# Side-chain requirements for a minibinder to an archaeal RNA-binding protein

The target, an RNA-binding protein from a Thermococci archaeon, poses a problem of mixed chemistry. Its site combines an exposed strand edge, whose backbone offers hydrogen bonds, with hydrophobic patches bordered by charged residues. A binder has to pair with the strand and cover the nonpolar surface while accommodating those charges. All structures here are computed, and each change in binding reflects a prediction model's judgement of the interface, with nothing measured.

Target sequence: MRSPYFTSWERFFRTSPLRPLGGWLKPLDLLSSNVNKEILVRIKDGREFRGKLREVDSYMNMILSSVEEIEGEERKKRETVLLRGNNVVYISLGPWDE

Starting minibinder, 81 residues: LRRLRIERYEPDPDDPRRGRATVDGREYRVPRDVEDDPGLPLQWVNRDGRGRLVVFVAYSRADYERARRALRELEAQAPRR

Predicted structure:
């Protein structure tokens, strides 16, 4: 469980134009509800990984299956990929192709 | 929630942008070198320009500024009519 006290840089976040959605949408709960669904993950070097979310933890480490690794116009298929939370920029939840 | 702890990491000698990591005795492809555990990140939700939910992650102020730029790009995506 995370401490109730903010870290020093979290105080900066509270005064930022990027504000969190309120307590209605807890990010980890939202991701947990999307297990076995297709998601898109952007990492810090600009690559994107589109695949089925298999596992996620509170650090945003994620295991994806049936993955398409996307870099610009290049696409590579992977069976499984582990994404470290410290490489993650964002996770897009869709909808996808419905 | 259970933590996905990396027990072993072996970089790919032919491609520095990938490697293999072991979690719970299973091997996975990893897109970058593994760093030490960074602690819990700040996490939050926005919507992109098409109304899709997007979860952001930041471990530092630099990560937050990167997320800010990424959100501007996502918001610039034109919605379908």
């Amino acid at each position: 469980m995370r401490s109730p006290y903010f870290t020093s840089w979290e105080r900066f976040f509270r005064t930022s134009p990027l504000r969190p959605l309120g307590g209605w949408l807890k990010p980890l709960d939202l991701l947990s509800s999307n297990v076995n669904k297709e998601i898109l993950v952007r990492i810090k070097d600009g690559r994107e990984f589109r695949g089925k979310l298999r596992e996620v933890d509170s650090y945003m480490n994620m295991i994806l299956s049936s993955v398409e690794e996307i870099e610009g116009e290049e696409r590579k298929k992977r069976e499984t990929v582990l994404l470290r939370g410290n490489n993650v920029v964002y996770i897009s939840l869709g909808p996808w192709d419905e | 929630l259970r933590r996905l702890r990396i027990e072993r990491y072996e970089p790919d000698p032919d491609d520095p942008r990938r490697g293999r990591a072991t979690v719970d005795g299973r091997e996975y492809r990893v897109p970058r070198d593994v760093e030490d555990d960074p602690g819990l990140p700040l996490q939050w939700v926005n919507r992109d320009g098409r109304g899709r939910l997007v979860v952001f992650v930041a471990y530092s102020r630099a990560d937050y500024e990167r997320a800010r730029r990424a959100l501007r790009e996502l918001e610039a995506q034109a919605p379908r009519r």

In the starting model, the binder strand carrying L53, V55 and V57 pairs with target L93, I91 and V89, and the binder's helix lies alongside. Substitutions are always in the binder. Each design is made from, and compared with, the best one so far, called the template.

Design 1. S60→D + Y64→L changes a loop serine that grazes target W9 and a helix tyrosine that rests against target W9, F12, F13 and L18. The pair is predicted to strengthen binding and enters the template. L64 keeps the F12 contact, while D60 has no lasting partner. Leucine may fit this hydrophobic patch more easily, but the contacts do not explain the gain, and neither substitution can be credited alone.

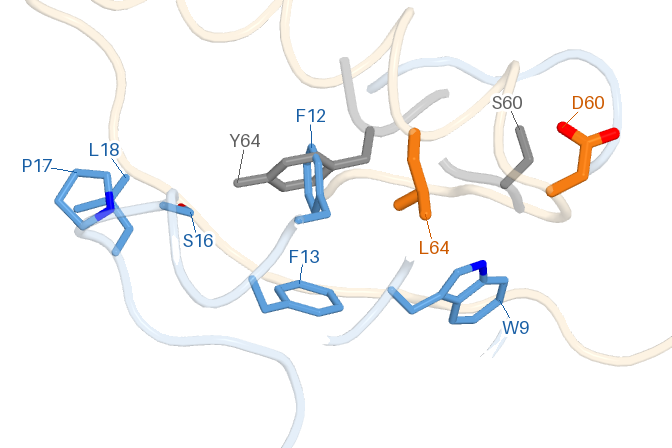
Binder Y64→L and S60→D near target W9, F12, F13 and L18, with old side chains in gray, new ones in orange and target residues in blue. These views use one predicted model apiece and draw its polar contacts as dashes; only those that persist from model to model count as bonds in the text.

Design 2. R2→H + L74→A replaces a loop arginine salt-bridged to target E55 and a helix leucine lying against target Y90. The modelled interaction gets much weaker. Neither new residue holds a contact. Histidine is mostly uncharged and alanine is short, so either change could be responsible.

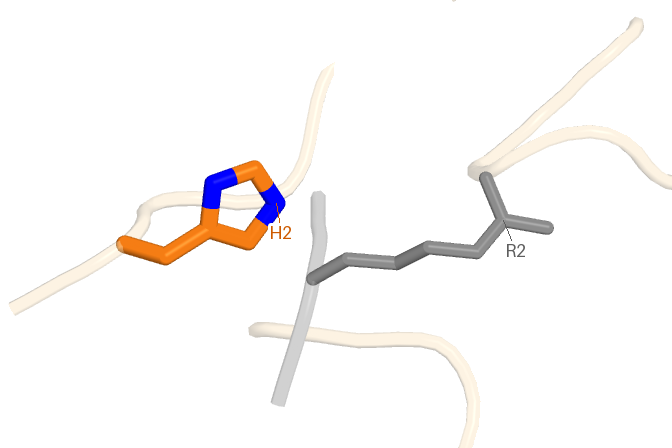
Binder R2→H, with the earlier binder superposed on the new pose and no target residue near enough to draw.

Design 3. In L42→V + R66→W, the strand leucine touches target W9 and F13, and the helix arginine touches target V89 and the like-charged K44. This combination is predicted to be damaging. W66 keeps both neighbours without the repulsion, but V42 no longer reaches F13. Reduced aromatic contact is a plausible cause, although the tryptophan's bulk may also matter.

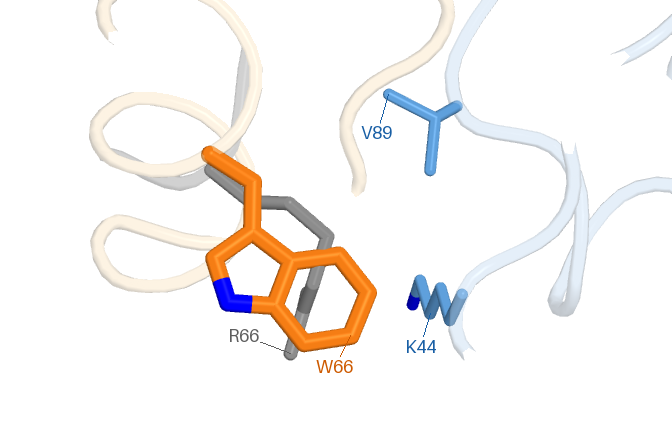
Binder R66→W beside target K44 and V89.

Design 4. R3→M alters a loop residue that both lies against target Y59 and hydrogen-bonds to it. Binding is predicted to weaken. Methionine preserves the nonpolar contact but has no side-chain donor, which suggests that the hydrogen bond contributes.

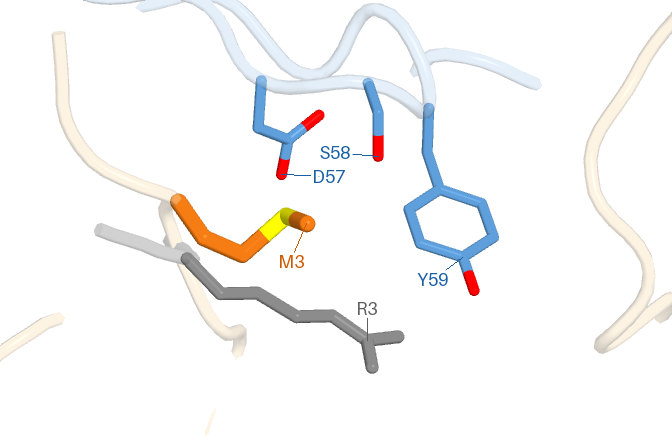
Binder R3→M near target D57, S58 and Y59.

Design 5. L74→T changes only the helix leucine that meets target Y90. The modelled interaction gets weaker. Threonine, like alanine in design 2, makes no stable contact, so covering the ring probably takes a longer nonpolar side chain.

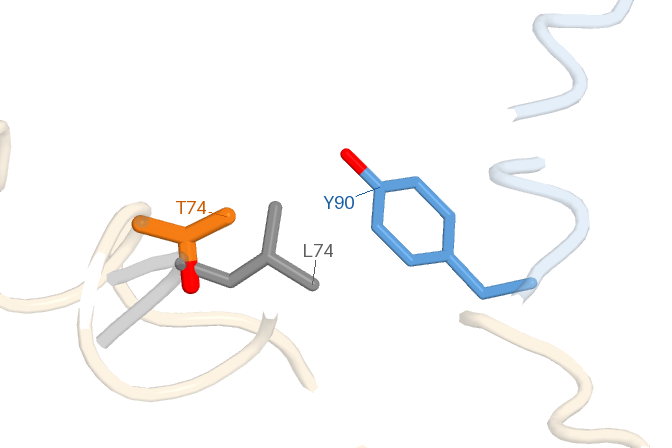
Binder L74→T with target Y90.

Design 6. L40→V + R80→L involves two loop residues, the first touching target S58 and Y59 and the second having no regular partner. Together they are predicted to be tolerated, and the template stays. V40 gives up S58 but retains Y59, which may be sufficient, and L80 remains unengaged.

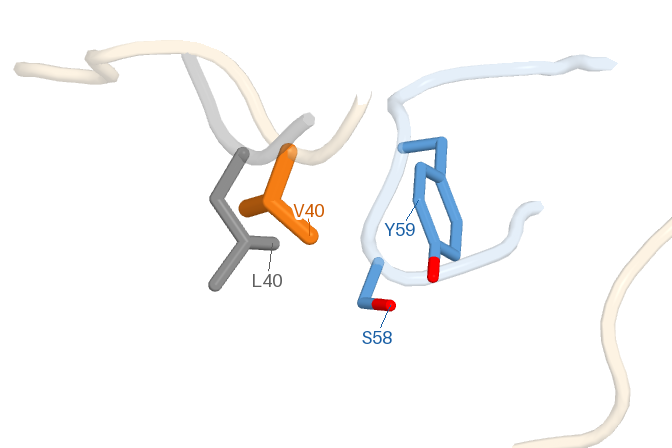
Binder L40→V beside target S58 and Y59.

Design 7. V57→L falls in the pairing strand, where valine contacts target M60 and V88 and bonds to the backbone of V89. Predicted binding is essentially unchanged. Leucine keeps all of these and adds target G85, while binder L40, Q43 and V55 each lose a contact. The extra carbon seems to be accommodated without net benefit.

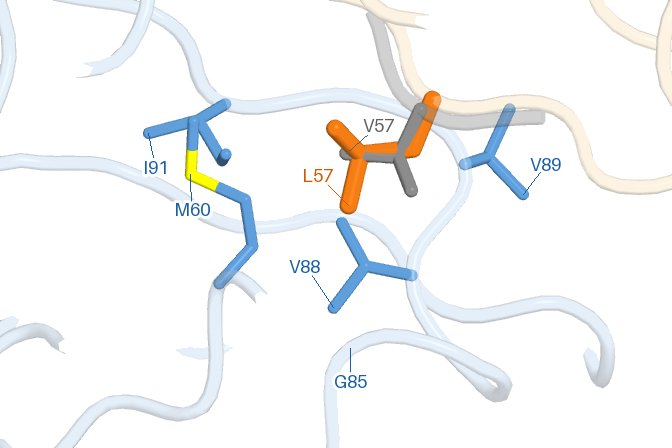
Binder V57→L among target M60, G85, V88 and V89.

Design 8. N46→F replaces a strand asparagine that only brushes target L18. It is predicted to weaken binding greatly. The ring reaches target F13, L18, R19 and P20, and binder W44 shifts from target F13 to F6 and W9. Despite its added contacts, phenylalanine may crowd this loop and disturb the existing fit.

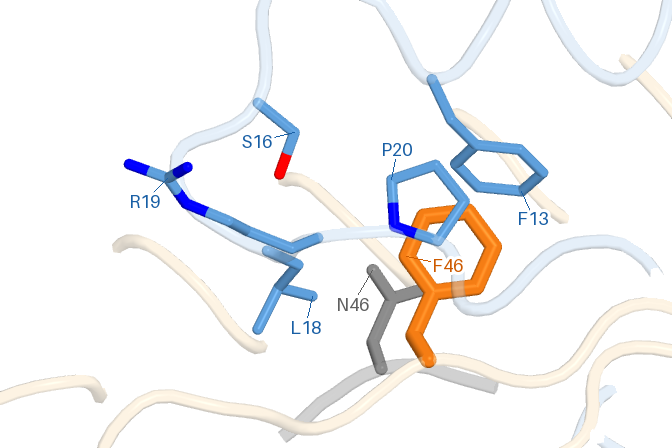
Binder N46→F with target F13, L18, R19 and P20.

Design 9. L42→M revisits the strand residue facing target W9 and F13. The modelled interaction holds about level. Methionine reaches both rings, whereas valine in design 3 reaches only one, consistent with a need for hydrophobic length more than exact shape.

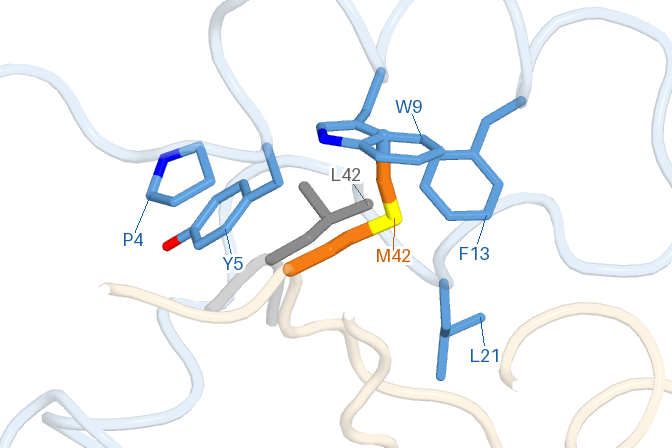
Binder L42→M near target W9 and F13.

Design 10. V55→Y affects a pairing-strand valine that sits against target L31 and I91 and bonds to the I91 backbone. The substitution is predicted to be damaging. Tyrosine keeps these contacts, adds target P27 and M60, and hydrogen-bonds to the backbone at P27 and L28. Binder V45 meanwhile loses target L25, so the ring may be too large for the space.

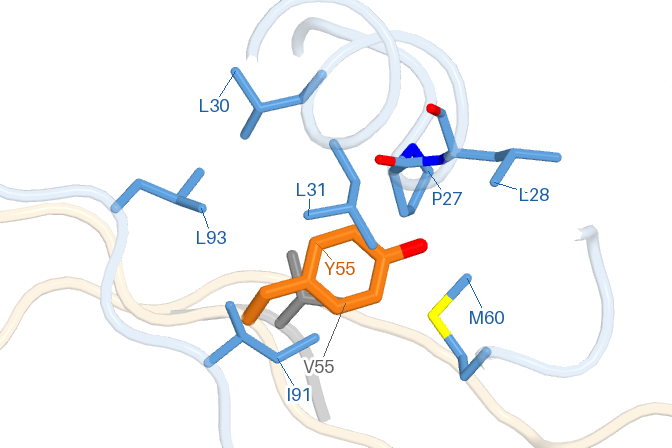
Binder V55→Y among target P27, L28, L31, M60 and I91.

Design 11. In L4→H + F56→L, the loop leucine contacts target E55, N61, M62 and I63 and bonds through its backbone to D57, while the strand phenylalanine meets target Y90. Weaker binding is predicted. L56 still touches Y90, but H4 leaves its site and only skims target R84, and the bridge from binder R2 to target E55 disappears. Release of the N-terminal loop is the likelier cause, though the substitutions are not separated.

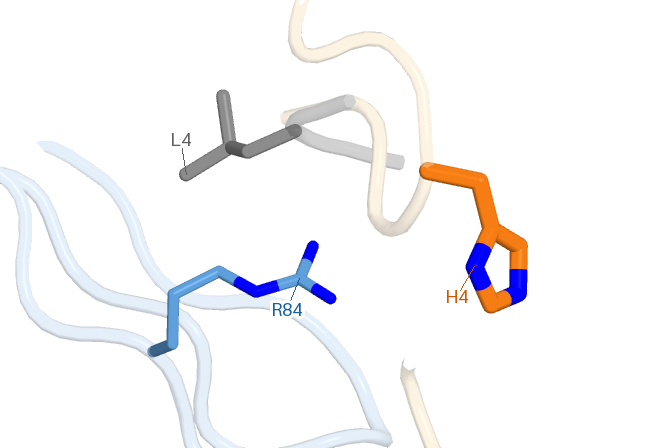
Binder L4→H near target R84, with the earlier binder superposed on the new pose.

Design 12. V55→A + V57→L changes both pairing-strand valines, which cover target L31 and I91, and M60 and V88, respectively. The modelled interaction gets weaker. Backbone pairing survives, but A55 trades its side-chain contacts for one with target P27. Since V57→L alone has little effect, alanine probably underfills the space that tyrosine appears to overfill.

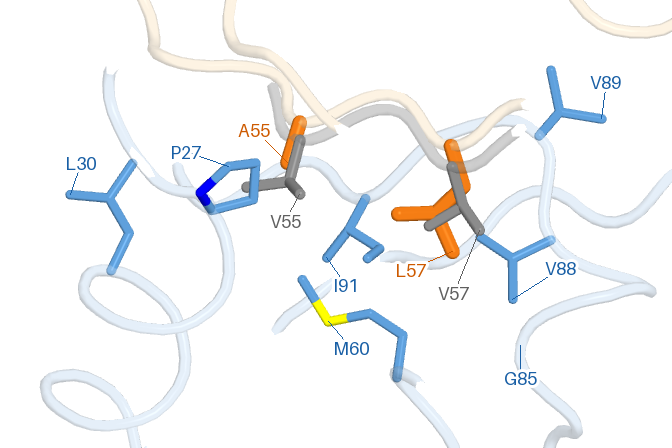
Binder V55→A and V57→L with target P27, M60, V88 and I91.

Design 13. R2→E + R52→F replaces the arginine paired with target E55 and a strand arginine lying along target G94, P95 and W96. This is predicted to be severely damaging, and the binder adopts a different pose. E2 has no stable partner, and F52 retains only G94 and P95. Repulsion from E55 may contribute, but the changed pose makes any assignment uncertain.

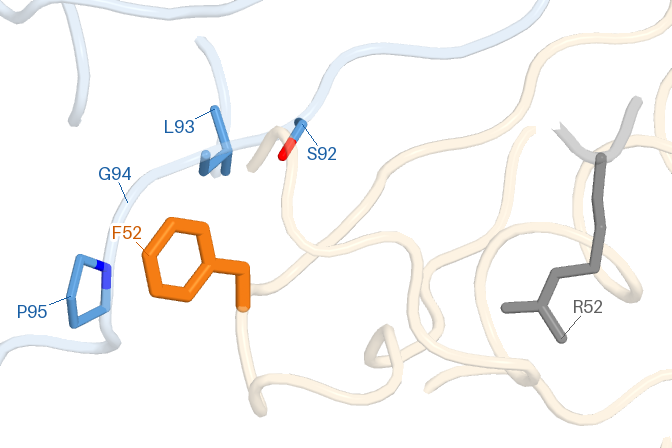
Binder R52→F near target G94 and P95, with the earlier binder superposed on the new pose.

Design 14. L40→V is made alone, at the loop position touching target S58 and Y59. It is predicted to be tolerated, with no clear gain. As in design 6, valine keeps only Y59, so the S58 contact appears dispensable.

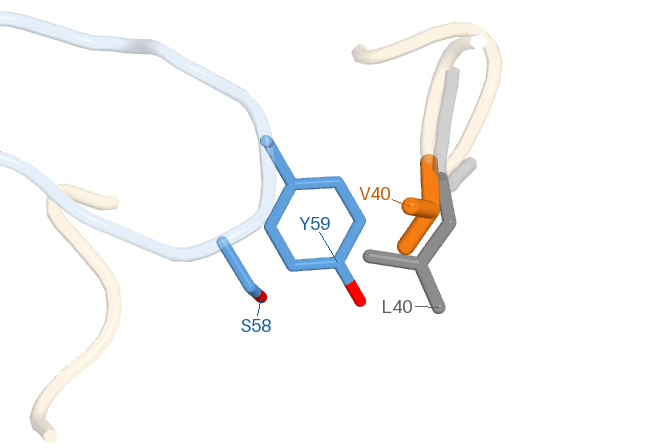
Binder L40→V next to target S58 and Y59.

Design 15. R18→W changes a strand arginine that has no persistent target contact in the template. The substitution is predicted to be advantageous and is carried forward. Tryptophan settles against target F49, E69, R78 and V81, and binder E73 gains a salt bridge to target R42. The indole probably helps by covering nonpolar surface, and removing a positive charge near R78 may also count.

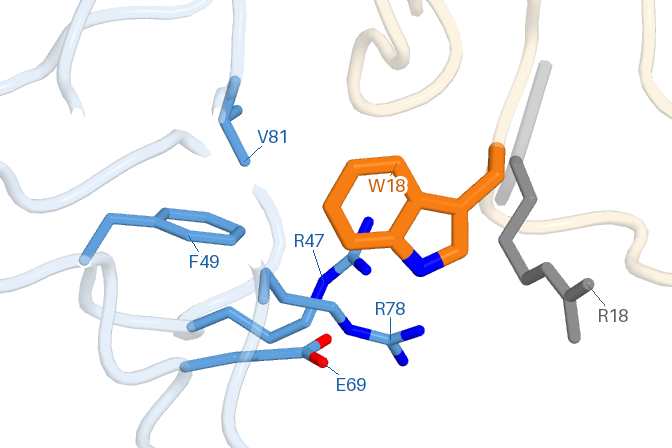
Binder R18→W with target F49, E69, R78 and V81.

Design 16. R29→E + Q43→M alters two strand residues. R29 lies near the like-charged target R78 and pairs with the L82 backbone, while Q43 touches target P27 and M60 and hydrogen-bonds to the S58 backbone. The modelled interaction scarcely changes, and the template stays. E29 forms a salt bridge with R78, whereas M43 keeps its packing but loses the hydrogen bond. The effects may cancel, or both may be small.

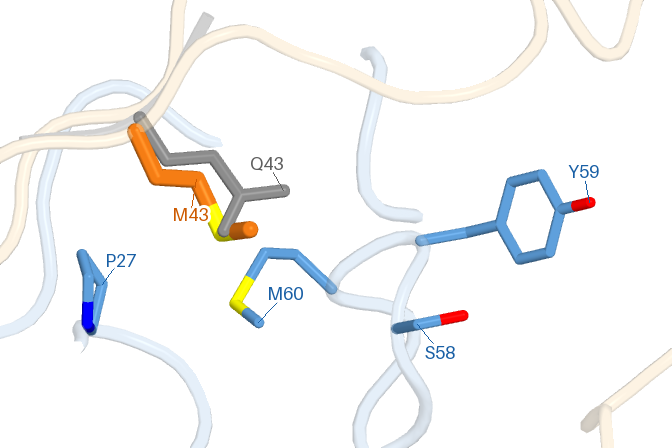
Binder Q43→M near target P27, S58 and M60.

Design 17. R52→M replaces the strand arginine that now touches target G94 and hydrogen-bonds to the P95 backbone. Binding is predicted to weaken sharply. Methionine makes only glancing contact with target S92, and contacts shift as far away as binder L4 and I6. Arginine's polar tip may secure this end of the strand, a role that phenylalanine in design 13 could not fill either.

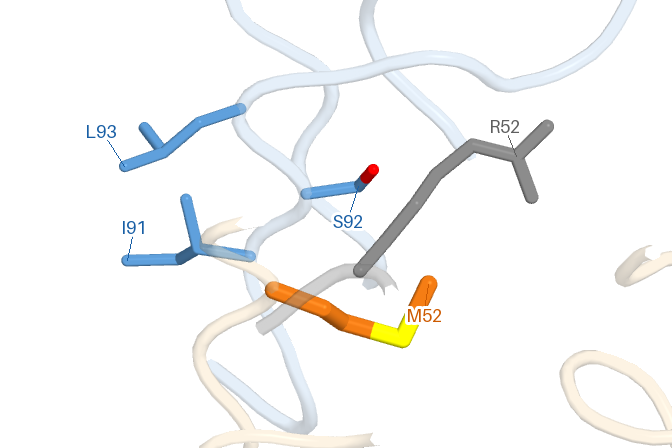
Binder R52→M near target I91, S92 and L93, with the earlier binder superposed on the new pose.

The best design overall is design 15, which carries R18→W + S60→D + Y64→L. It has a confidently modelled interface and is predicted to bind far more strongly than the start.

Final sequence: LRRLRIERYEPDPDDPRWGRATVDGREYRVPRDVEDDPGLPLQWVNRDGRGRLVVFVAYDRADLERARRALRELEAQAPRR

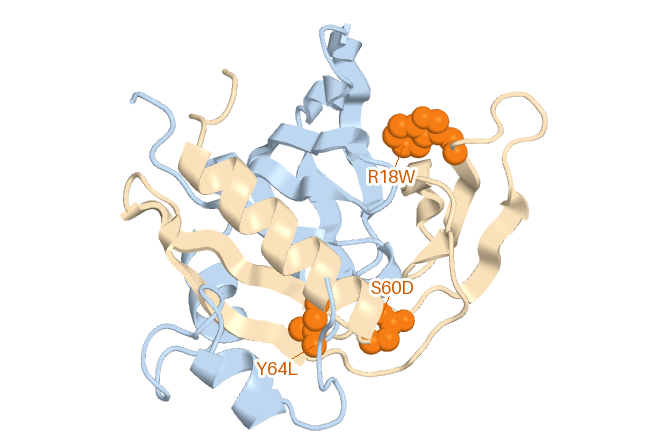
The final complex, with the target in pale blue, the binder in pale orange and side chains that differ from the start as orange spheres.

The predictions favor a binder that pairs with target V89, I91 and L93 and presents moderately sized nonpolar side chains from that strand: valine at binder position 55, and valine or leucine at 57. Around this core, they favor tryptophan at binder position 18 against target F49 and V81, leucine or methionine at 42 against target W9 and F13, and leucine at 74 against target Y90. Binder L64 is favored together with D60, and L4 appears worth keeping beside target M62 and I63.

At the margins, the models prefer arginine at binder positions 3 and 52, facing target Y59 and P95, and probably at 2, opposite target E55, although that position is never varied alone. They disfavor aromatic bulk at binder positions 46 and 55, shortened side chains at 55 and 74, and nonpolar replacements for the hydrogen-bonding arginines. Added contacts alone do not ensure stronger predicted binding, and the one large ring that clearly helps goes where the template leaves target surface unused.